# Fitting a nanobody to a DUF4261 protein from Paenibacillus

A glutamate projects from a helix of this DUF4261 domain-containing protein from Paenibacillus, offering a negative charge beside a patch of hydrophobic side chains. The binder facing it is a nanobody of 113 residues. Every complex here is a model, and every binding outcome is a prediction drawn from one.

Target sequence: MGQELVNQIDTTYSVELLFEEVPIVDVDKIAKDLFRNFGINIVLNNDDNEVVIITFTDYQVEIQEGVILNVQYIFNRSYSQVDNKRIAPALQQTWDFEKANETVCRAKYSCLLSDVFASQLDYRSRVELFNIVLLTILKNTNCIAVNWKSSQKISDPESFISRFENGEYLNGALNVRMFKLEQTNDEMIMDTVGLSGLGLPDIQCRFNNITSSEIASLLYGYGNYIFENGDIFEDGDSLDGTGEIQKWICKREMSLLNPKRVVLNIKPQK

Starting nanobody sequence: EVQLVESGGGVVQPGGSLRLSCVASRIPSKLGYIAWYRQTPGNQRDWLATILFFGIPNYADSVKGRFTVSRDNAKNTVYLQMNSLRPEDTALYYCRDTVPDYWGQGTLVTVSS

The two are predicted to dock like this:
């Protein structure tokens, strides 16, 4: 019964788009680019100046028996000031955006992008669609940083675009965090964040005397593997290592860190 | 440098079938989001189909039901299966990787009556 513990799928998937200047968003160009580059059909409801509702006519979900809806996104153009307290945890765990602190300090405005009725999509399609919409918005706006609520990281828009173009479709949706444990043996804990909201286990590793780069490689590698293949690991399964440790043993547990969620805890098999 | 290479073009009779392939040449790069286009003399390139990694494919009305796009990620290849071919399907067929925006050289399909 190693799969009795499962994560609840997040009902919404959201990012904050951060701007130094007042956001200018051409929703008609975004619609055209979505179709031109990805073959994605949308219907826009651009009521008022504050909220755009984007309906994806090719993406349908059954939210309860007999009730079928199209997936929608909400883009809230009602910009507000950046809340530094809300962003600080993501800044602390952002490792692939050198100027993240400087850039966020310049941000004056934020807009929210959220999916709606998307939690019943296959999780790979859900993340793919979100990345495509975000990419299209970033190419058509003056956004300077993206705050990922699910993965607790800040993305550089130019880096996100470049890495997406190189096939790294989890470059914003998945993050690896690192914490030093306050104990006498200088133990570290690293985990993934971003998989649990998709109904998948994140990965957790508590360790000492191993480089953080080896653990990061392992966590990103298996985080991508789980995304591609699903929740397939059973307790006691052996995982191949990426460095000096050749094999790792996994066990499904509740996380040691917040947010509390089901993780695959891994440790060396010597 | 990434180059896309189409193959599988040729001459077929009306009602026949062909299967086109699109691969990235010489570099171990993943194919991205692939769209198929075709071009007849004196006209712009017409969009035919787009395939995503996980989402459903989409088709132009002119080919819906006759053409099928698919991908084999293990082979890093995208296919366009063309059935019930008509003389008006005679064209130069291109694959395009839309992110980043690269085009292949094209493969010729001739449907002769």
């Amino acid at each position: 019964m190693g799969q009795e513990l499962v994560n609840q799928i997040d009902t919404t998937y959201s990012v904050e788009l951060l701007f130094e200047e007042v956001p200018i968003v051409d929703v008609d160009k975004i619609a055209k680019d979505l179709f031109r580059n990805f073959g994605i059909n949308i219907v826009l409801n651009n009521d008022d100046n504050e909220v755009v509702i984007i309906t994806f006519t090719d993406y349908q979900v059954e939210i309860q028996e007999g009730v079928i809806l199209n997936v929608q996104y909400i883009f809230n153009r009602s910009y507000s000031q950046v809340d530094n307290k809300r962003i600080a945890p993501a800044l602390q765990q952002t490792w692939d955006f050198e100027k993240a602190n400087e850039t966020v300090c310049r941000a004056k405005y934020s807009c929210l992008l959220s999916d709606v009725f998307a939690s019943q999509l296959d999780y790979r399609s859900r993340v793919e669609l979100f990345n495509i919409v975000l990419l299209t918005i970033l190419k058509n706006t003056n956004c300077i940083a993206v705050n990922w609520k699910s993965s607790q990281k800040i993305s550089d828009p130019e880096s996100f675009i470049s890495r997406f173009e190189n096939g790294e479709y989890l470059n914003g949706a998945l993050n690896v965090r690192m914490f030093k444990l306050e104990q006498t043996n200088d133990e570290m804990i690293m985990d993934t964040v971003g998989l649990s909201g998709l109904g998948l286990p994140d990965i957790q590793c508590r360790f000492n005397n191993i480089t953080s780069s080896e653990i990061a490689s392992l966590l990103y590698g298996y985080g991508n593997y789980i995304f591609e293949n699903g929740d397939i690991f059973e307790d006691g399964d052996s995982l191949d290592g990426t460095g000096e440790i050749q094999k790792w043993i996994c066990k499904r547990e509740m996380s040691l860190l917040n947010p509390k969620r089901v993780v695959l805890n891994i440790k060396p098999q010597k | 440098e990434v180059q896309l290479v189409e193959s599988g073009g040729g001459v077929v009779q009306p009602g026949g079938s062909l299967r086109l392939s699109c691969v990235a040449s010489r570099i171990p790069s993943k194919l991205g989001y692939i769209a198929w286009y075709r071009q007849t003399p004196g006209n712009q390139r017409d969009w035919l189909a787009t395939i995503l990694f996980f989402g459903i494919p989409n088709y132009a009305d002119s080919v819906k039901g006759r053409f099928t796009v698919s991908r084999d990620n293990a082979k890093n290849t995208v296919y366009l299966q063309m059935n019930s071919l008509r003389p008006e399907d005679t064209a130069l067929y291109y694959c395009r990787d839309t992110v980043p925006d690269y085009w292949g050289q094209g493969t010729l399909v001739t449907v002769s009556s």

Residues are numbered sequentially along each chain, without an antibody numbering scheme. The glutamate is the target's E128, and the patch includes its F38, I132 and F164. At the start, the binder's CDR1 reaches that patch, CDR2 wraps around E128, and CDR3 lies against the target's R36, N37 and E165. Each design is compared with the parent sequence, meaning the best one so far.

## The surface around the target's F38

Problem: What happens when CDR1 is edited from Y to M at position 33?

Solution: Predicted binding is greatly reduced, and the parent sequence stands. The binder's Y33 rests against the target's F38, E128, I132 and F164, and hydrogen bonds to E128. Methionine is hydrophobic but has neither a ring nor a hydroxyl, so it probably cannot serve both the patch and the acid. The edited complex is too uncertain to show where M33 sits.

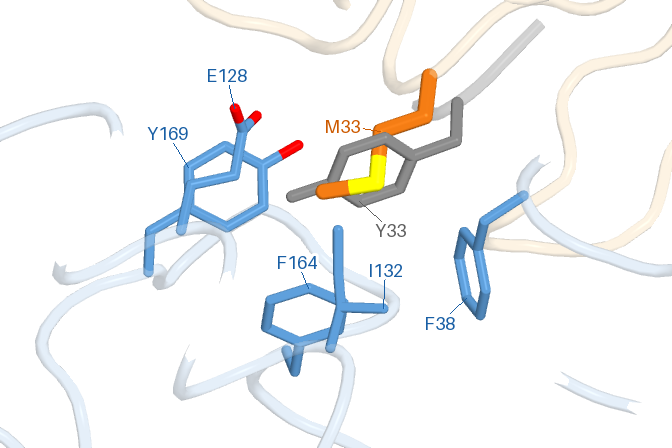
Y to M at position 33, with the old side chain in gray, the new one in orange, and the target's F38, E128, I132, F164 and Y169 in blue. Dashes in these pictures mark polar contacts in a single prediction; some don't hold up in repeat predictions, and the text doesn't count them.

Problem: How does a design fare with T to P at position 50 in CDR2 and V to H at position 99 in CDR3?

Solution: The pair is predicted to diminish binding sharply and is dropped. The binder's T50 covers the target's F38 and G39, whereas P50 reaches only F38. H99 keeps V99's contacts with the target's F38, L135 and E165, adds N37 and a hydrogen bond to K139, and loses F164. The binder's W47 gains the target's G39, but its L52 leaves F38 and I132. Proline may strain the backbone, or histidine may be too polar here; the two effects cannot be separated.

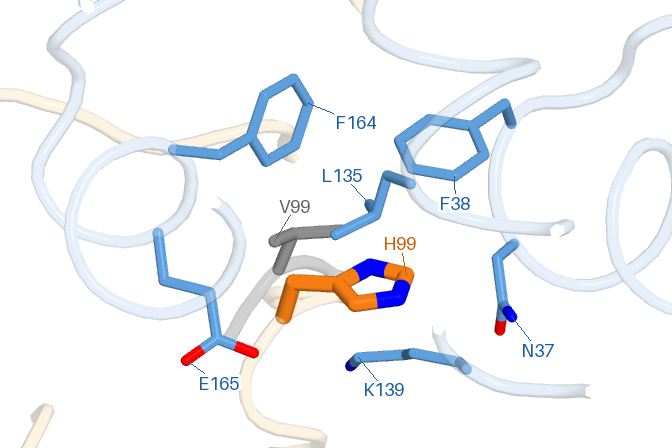
V to H at position 99, with the target's N37, F38, L135, K139, F164 and E165.

Problem: What follows from T to S at position 98 in CDR3?

Solution: Predicted binding is improved, and this design becomes the parent sequence. Both residues lie against the target's N37 and hydrogen bond to its backbone, so the contacts do not explain the gain. Serine keeps the hydroxyl while shedding a methyl group, which may let the loop settle more easily.

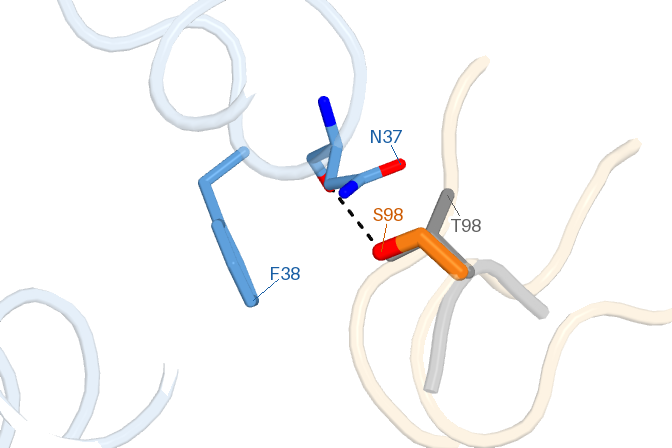
T to S at position 98, with the target's N37 and F38.

## The edge of CDR2

Problem: What is the effect of I to L at position 56?

Solution: This edit is predicted to diminish binding and is not kept. The binder's I56 only grazes the target's D58 and Y59. L56 sits more fully against Y59 and S125, and the backbone of the binder's F54 gains a hydrogen bond to the target's S125. The added contacts do not account for the loss, a reminder that more contact need not mean a better design.

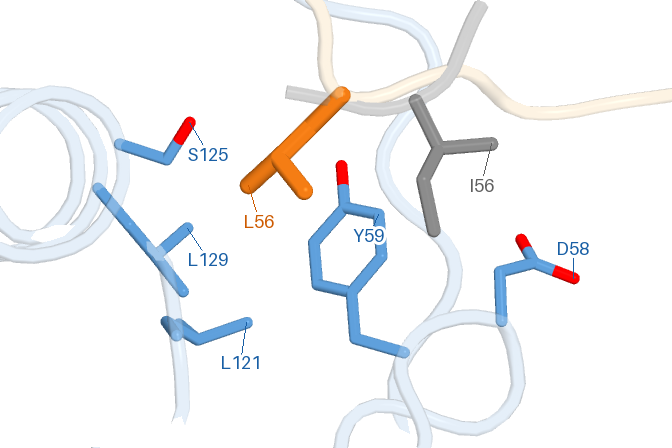
I to L at position 56, with the target's D58, Y59, L121, S125 and L129.

Problem: What does N to S at position 58 do?

Solution: Predicted binding is reduced, so N58 stays. Serine preserves asparagine's hydrogen bond to the backbone of the target's G39. Elsewhere, however, the binder's Y33 loses its hydrogen bond to the target's E128, and its F54 leaves the target's S125. The shorter side chain may keep its own bond at the cost of shifting the binder.

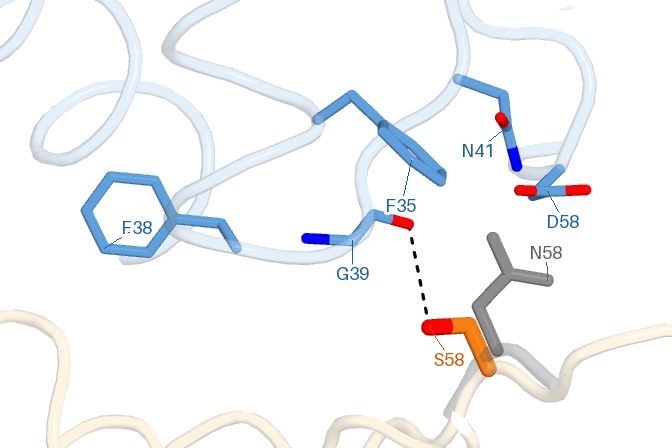
N to S at position 58, with the target's F35, F38, G39, N41 and D58.

## The center and rim of the interface

Problem: How does V compare when CDR1 is edited from Y to V at position 33?

Solution: The edit is predicted to diminish binding severely and is discarded. V33 reaches only the target's F38, giving up tyrosine's contacts with E128, I132 and F164 along with the hydrogen bond. The binder's L52 and F54 also lose the target's F38 and S125, respectively. Valine seems too short to span the site and, like methionine, has no hydroxyl for the glutamate.

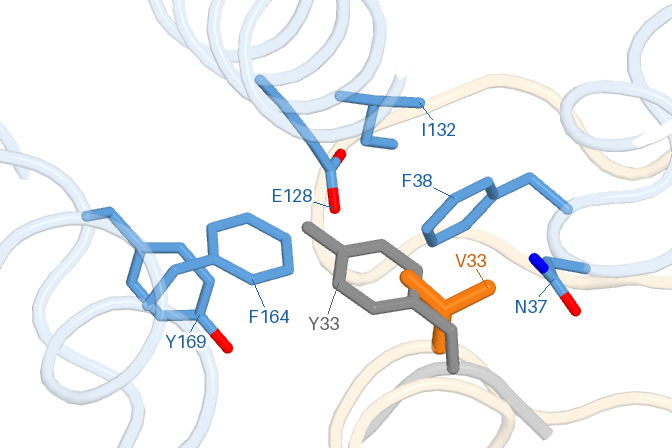
Y to V at position 33, with the target's N37, F38, E128, I132, F164 and Y169.

Problem: What comes of D to I at position 101 in CDR3?

Solution: Predicted binding is much reduced, and the parent sequence is retained. The binder's D101 makes only glancing contact with the target's R36, while I101 brushes N37. Such light contacts hardly explain so large a drop. Removing a negative charge near an arginine may matter, since electrostatic attraction does not require tight packing.

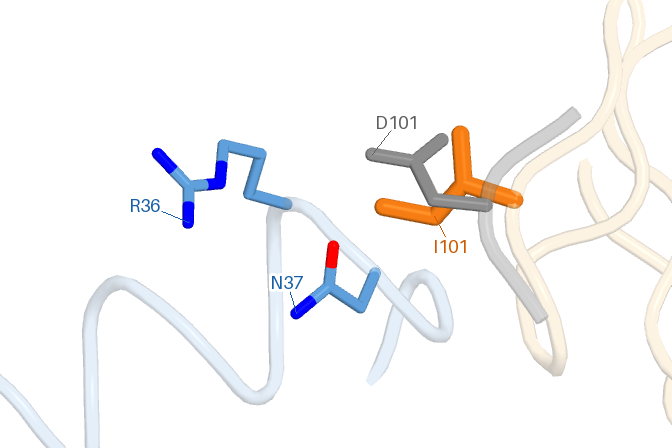
D to I at position 101, with the target's R36 and N37.

Problem: What happens with G to R at position 55 in CDR2?

Solution: Arginine is predicted to diminish binding heavily and is not carried forward. The backbone of the binder's G55 hydrogen bonds to the target's E128, but R55 makes no lasting contact with the target. The binder's Y33 loses its bond to E128 too. A positive charge might seem suited to a glutamate, yet this long, charged side chain apparently unsettles the arrangement that holds it.

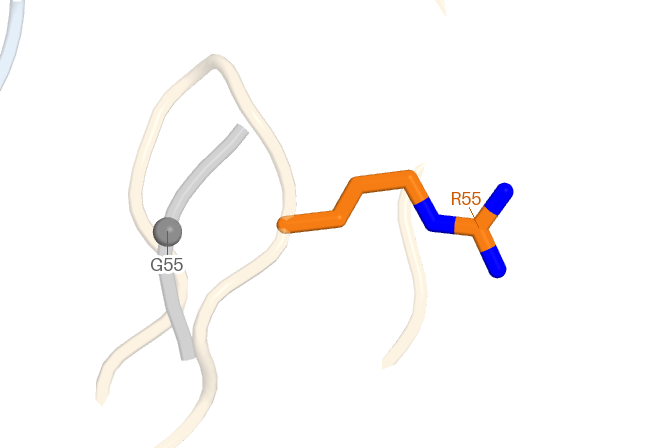
G to R at position 55, with the old binder laid onto the new pose and no target residue near enough to draw.

Problem: What is the result of P to D at position 28 in CDR1?

Solution: The edit is predicted to boost binding, and it joins S98 in the parent sequence. Neither P28 nor D28 stays in contact with the target, so direct contacts offer no explanation. Replacing a rigid proline with a charged residue may alter the loop's shape or its electrostatics.

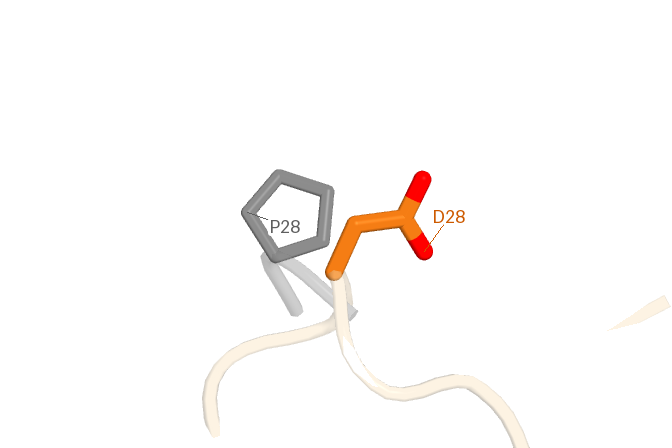
P to D at position 28, with no target residue close enough to appear.

Problem: With D28 in place, how does Y to V at position 33 fare?

Solution: Predicted binding is again greatly reduced, and Y33 remains. Valine keeps only the target's F38. The binder's L52 and F54 pick up the target's I132 and F227, respectively, but CDR3 suffers: R96 loses its hydrogen bond to the target's N37, and D101 loses the salt bridge it makes with the target's R36 in this parent sequence. The repeated result suggests that tyrosine's role does not depend on position 28.

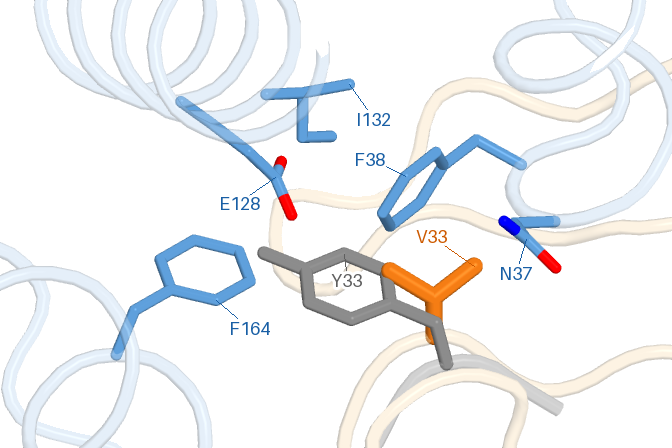
Y to V at position 33 in the binder carrying D28, with the target's N37, F38, E128, I132 and F164.

Problem: What does V to L at position 99 in CDR3 do?

Solution: Predicted binding is essentially unchanged, so the parent sequence keeps V99. Both side chains nestle against the target's F38, F164 and E165. This spot appears to have room for a slightly larger aliphatic residue without rewarding it.

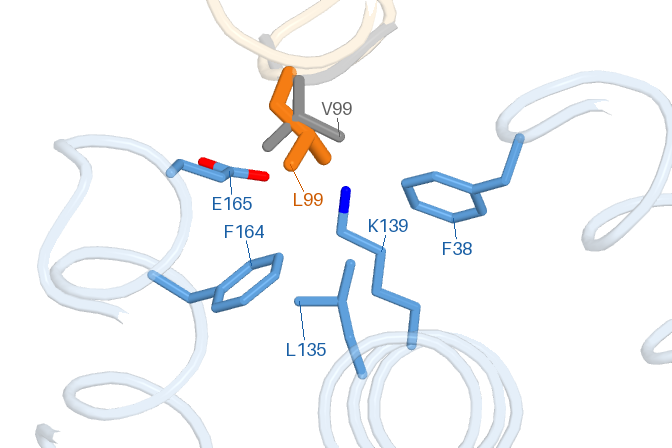
V to L at position 99, with the target's F38, L135, K139, F164 and E165.

## CDR2 around the target's E128

Problem: What is the effect of L to K at position 52?

Solution: Lysine is predicted to diminish binding and is set aside. The binder's L52 leans on the target's F38, whereas K52 only skims F38, I40, Y59, E128 and I132. No salt bridge to E128 appears. The edit probably brings a charge into largely hydrophobic surroundings without compensation.

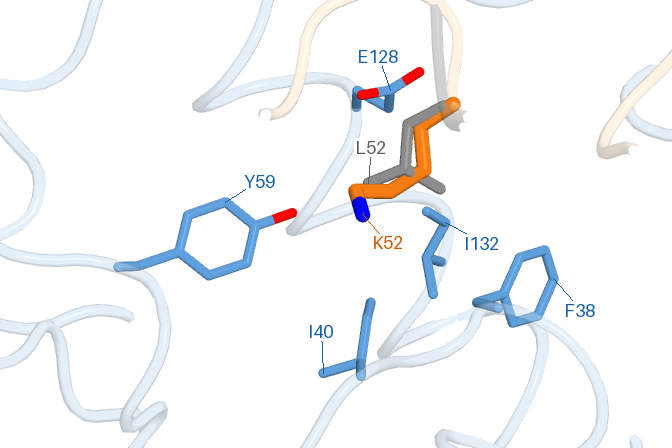
L to K at position 52, with the target's F38, I40, Y59, E128 and I132.

Problem: How does a design fare with F to Y at position 54 and N to Y at position 58?

Solution: Predicted binding is sharply reduced, and neither edit is kept. Y54 retains F54's contacts with the target's R124 and E128, including the backbone bond. It leaves S125, reaches F227 and hydrogen bonds to E228. Y58 trades the bond to the target's G39 for one to Y59, spreading over G39, I40, D58 and Y59.

The binder's K30, L52 and I56 also gain contacts, but its T50 leaves the target's G39 and its G55 loses the backbone bond to E128. The added bulk may pull CDR2 out of position, though neither tyrosine can be blamed alone.

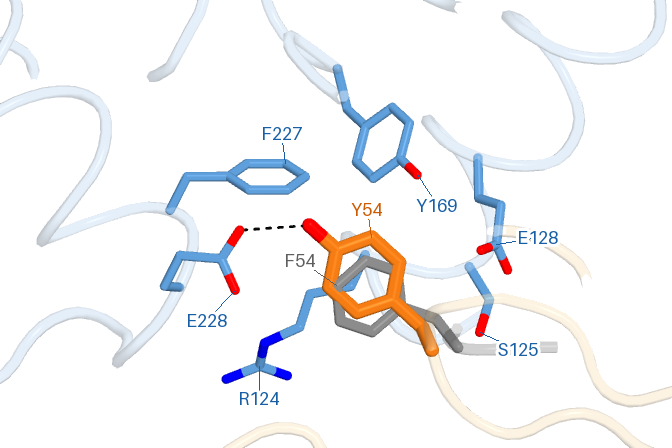
F to Y at position 54, with the target's R124, S125, E128, Y169, F227 and E228.

Problem: What follows from F to S at position 53?

Solution: This design is predicted to diminish binding greatly, so F53 stays. S53 keeps the backbone bond to the target's E128 and adds a hydrogen bond to Y169. The binder's L52 and F54 gain the target's I132 and Y169, respectively. These contacts leave the drop unexplained, although the lost ring may help shape the loop.

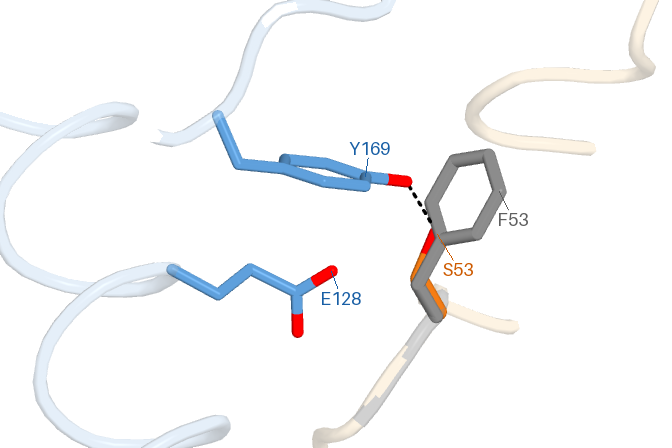
F to S at position 53, with the target's E128 and Y169.

Problem: What happens with G to L at position 55 and I to S at position 56?

Solution: Together they are predicted to boost binding, and both enter the parent sequence. L55 keeps glycine's backbone bond to the target's E128 and settles against Y59, S125, E128 and L129. S56, like I56, only grazes the target's Y59. The binder's W47 gains the target's G39, its L52 gains I40, and its F54 adds a backbone bond to S125, while Y33 packs less closely against E128.

Leucine plausibly fills a hydrophobic niche that does not suit arginine, and the small serine may give it room. The credit belongs to the pair, as neither edit is tested alone.

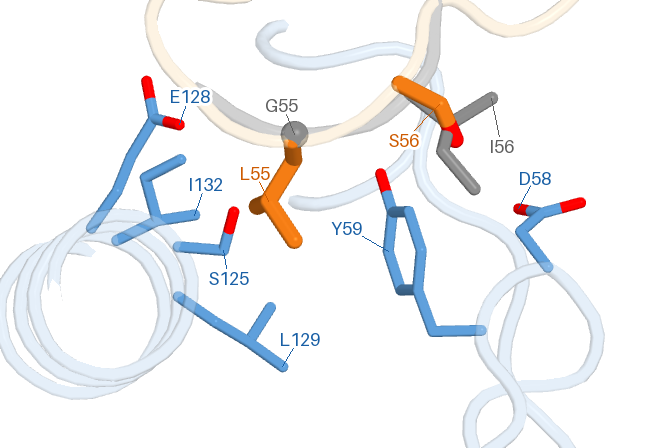
G to L at position 55 and I to S at position 56, with the target's D58, Y59, S125, E128, L129 and I132.

## The whole interface

The best design carries P to D at position 28, G to L at position 55, I to S at position 56 and T to S at position 98. Its predicted binding is greatly improved over the start, and its interface is modeled with confidence.

Final nanobody sequence: EVQLVESGGGVVQPGGSLRLSCVASRIDSKLGYIAWYRQTPGNQRDWLATILFFLSPNYADSVKGRFTVSRDNAKNTVYLQMNSLRPEDTALYYCRDSVPDYWGQGTLVTVSS

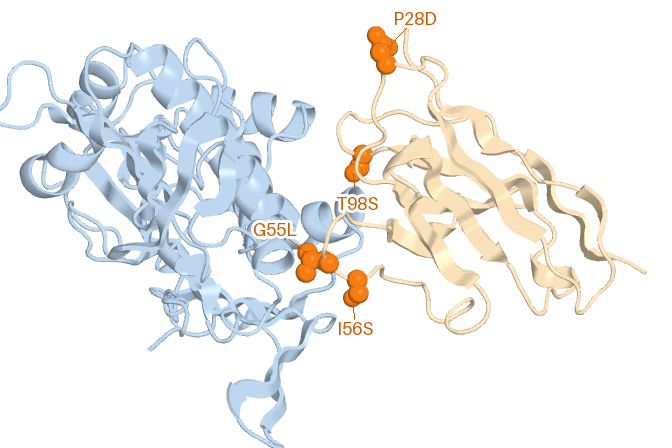
The final complex, with the target in pale blue, the binder in pale orange and the side chains that differ from the start as orange spheres.

The predictions favor a binder that holds the target's E128 with the hydroxyl of Y33 and the backbone of positions 53 to 55. Around that center they favor hydrophobic cover: the binder's Y33, L52 and V99 or L99 over the target's F38 patch, F53 and F54 near the target's Y169, and L55, accompanied by S56, against the target's Y59 and L129.

At the rim, they favor polar side chains: the binder's N58 beside the target's G39, and its R96, S98 and D101 along the target's R36 and N37. Away from the target, D is preferred to P at binder position 28.

The predictions argue against M or V at binder position 33, K at 52, R at 55, S at 53 or 58, L at 56 and I at 101. They also disfavor P50 combined with H99, and Y54 combined with Y58. Extra contacts count for little in these models when the hydrogen bonds around the target's E128 are given up.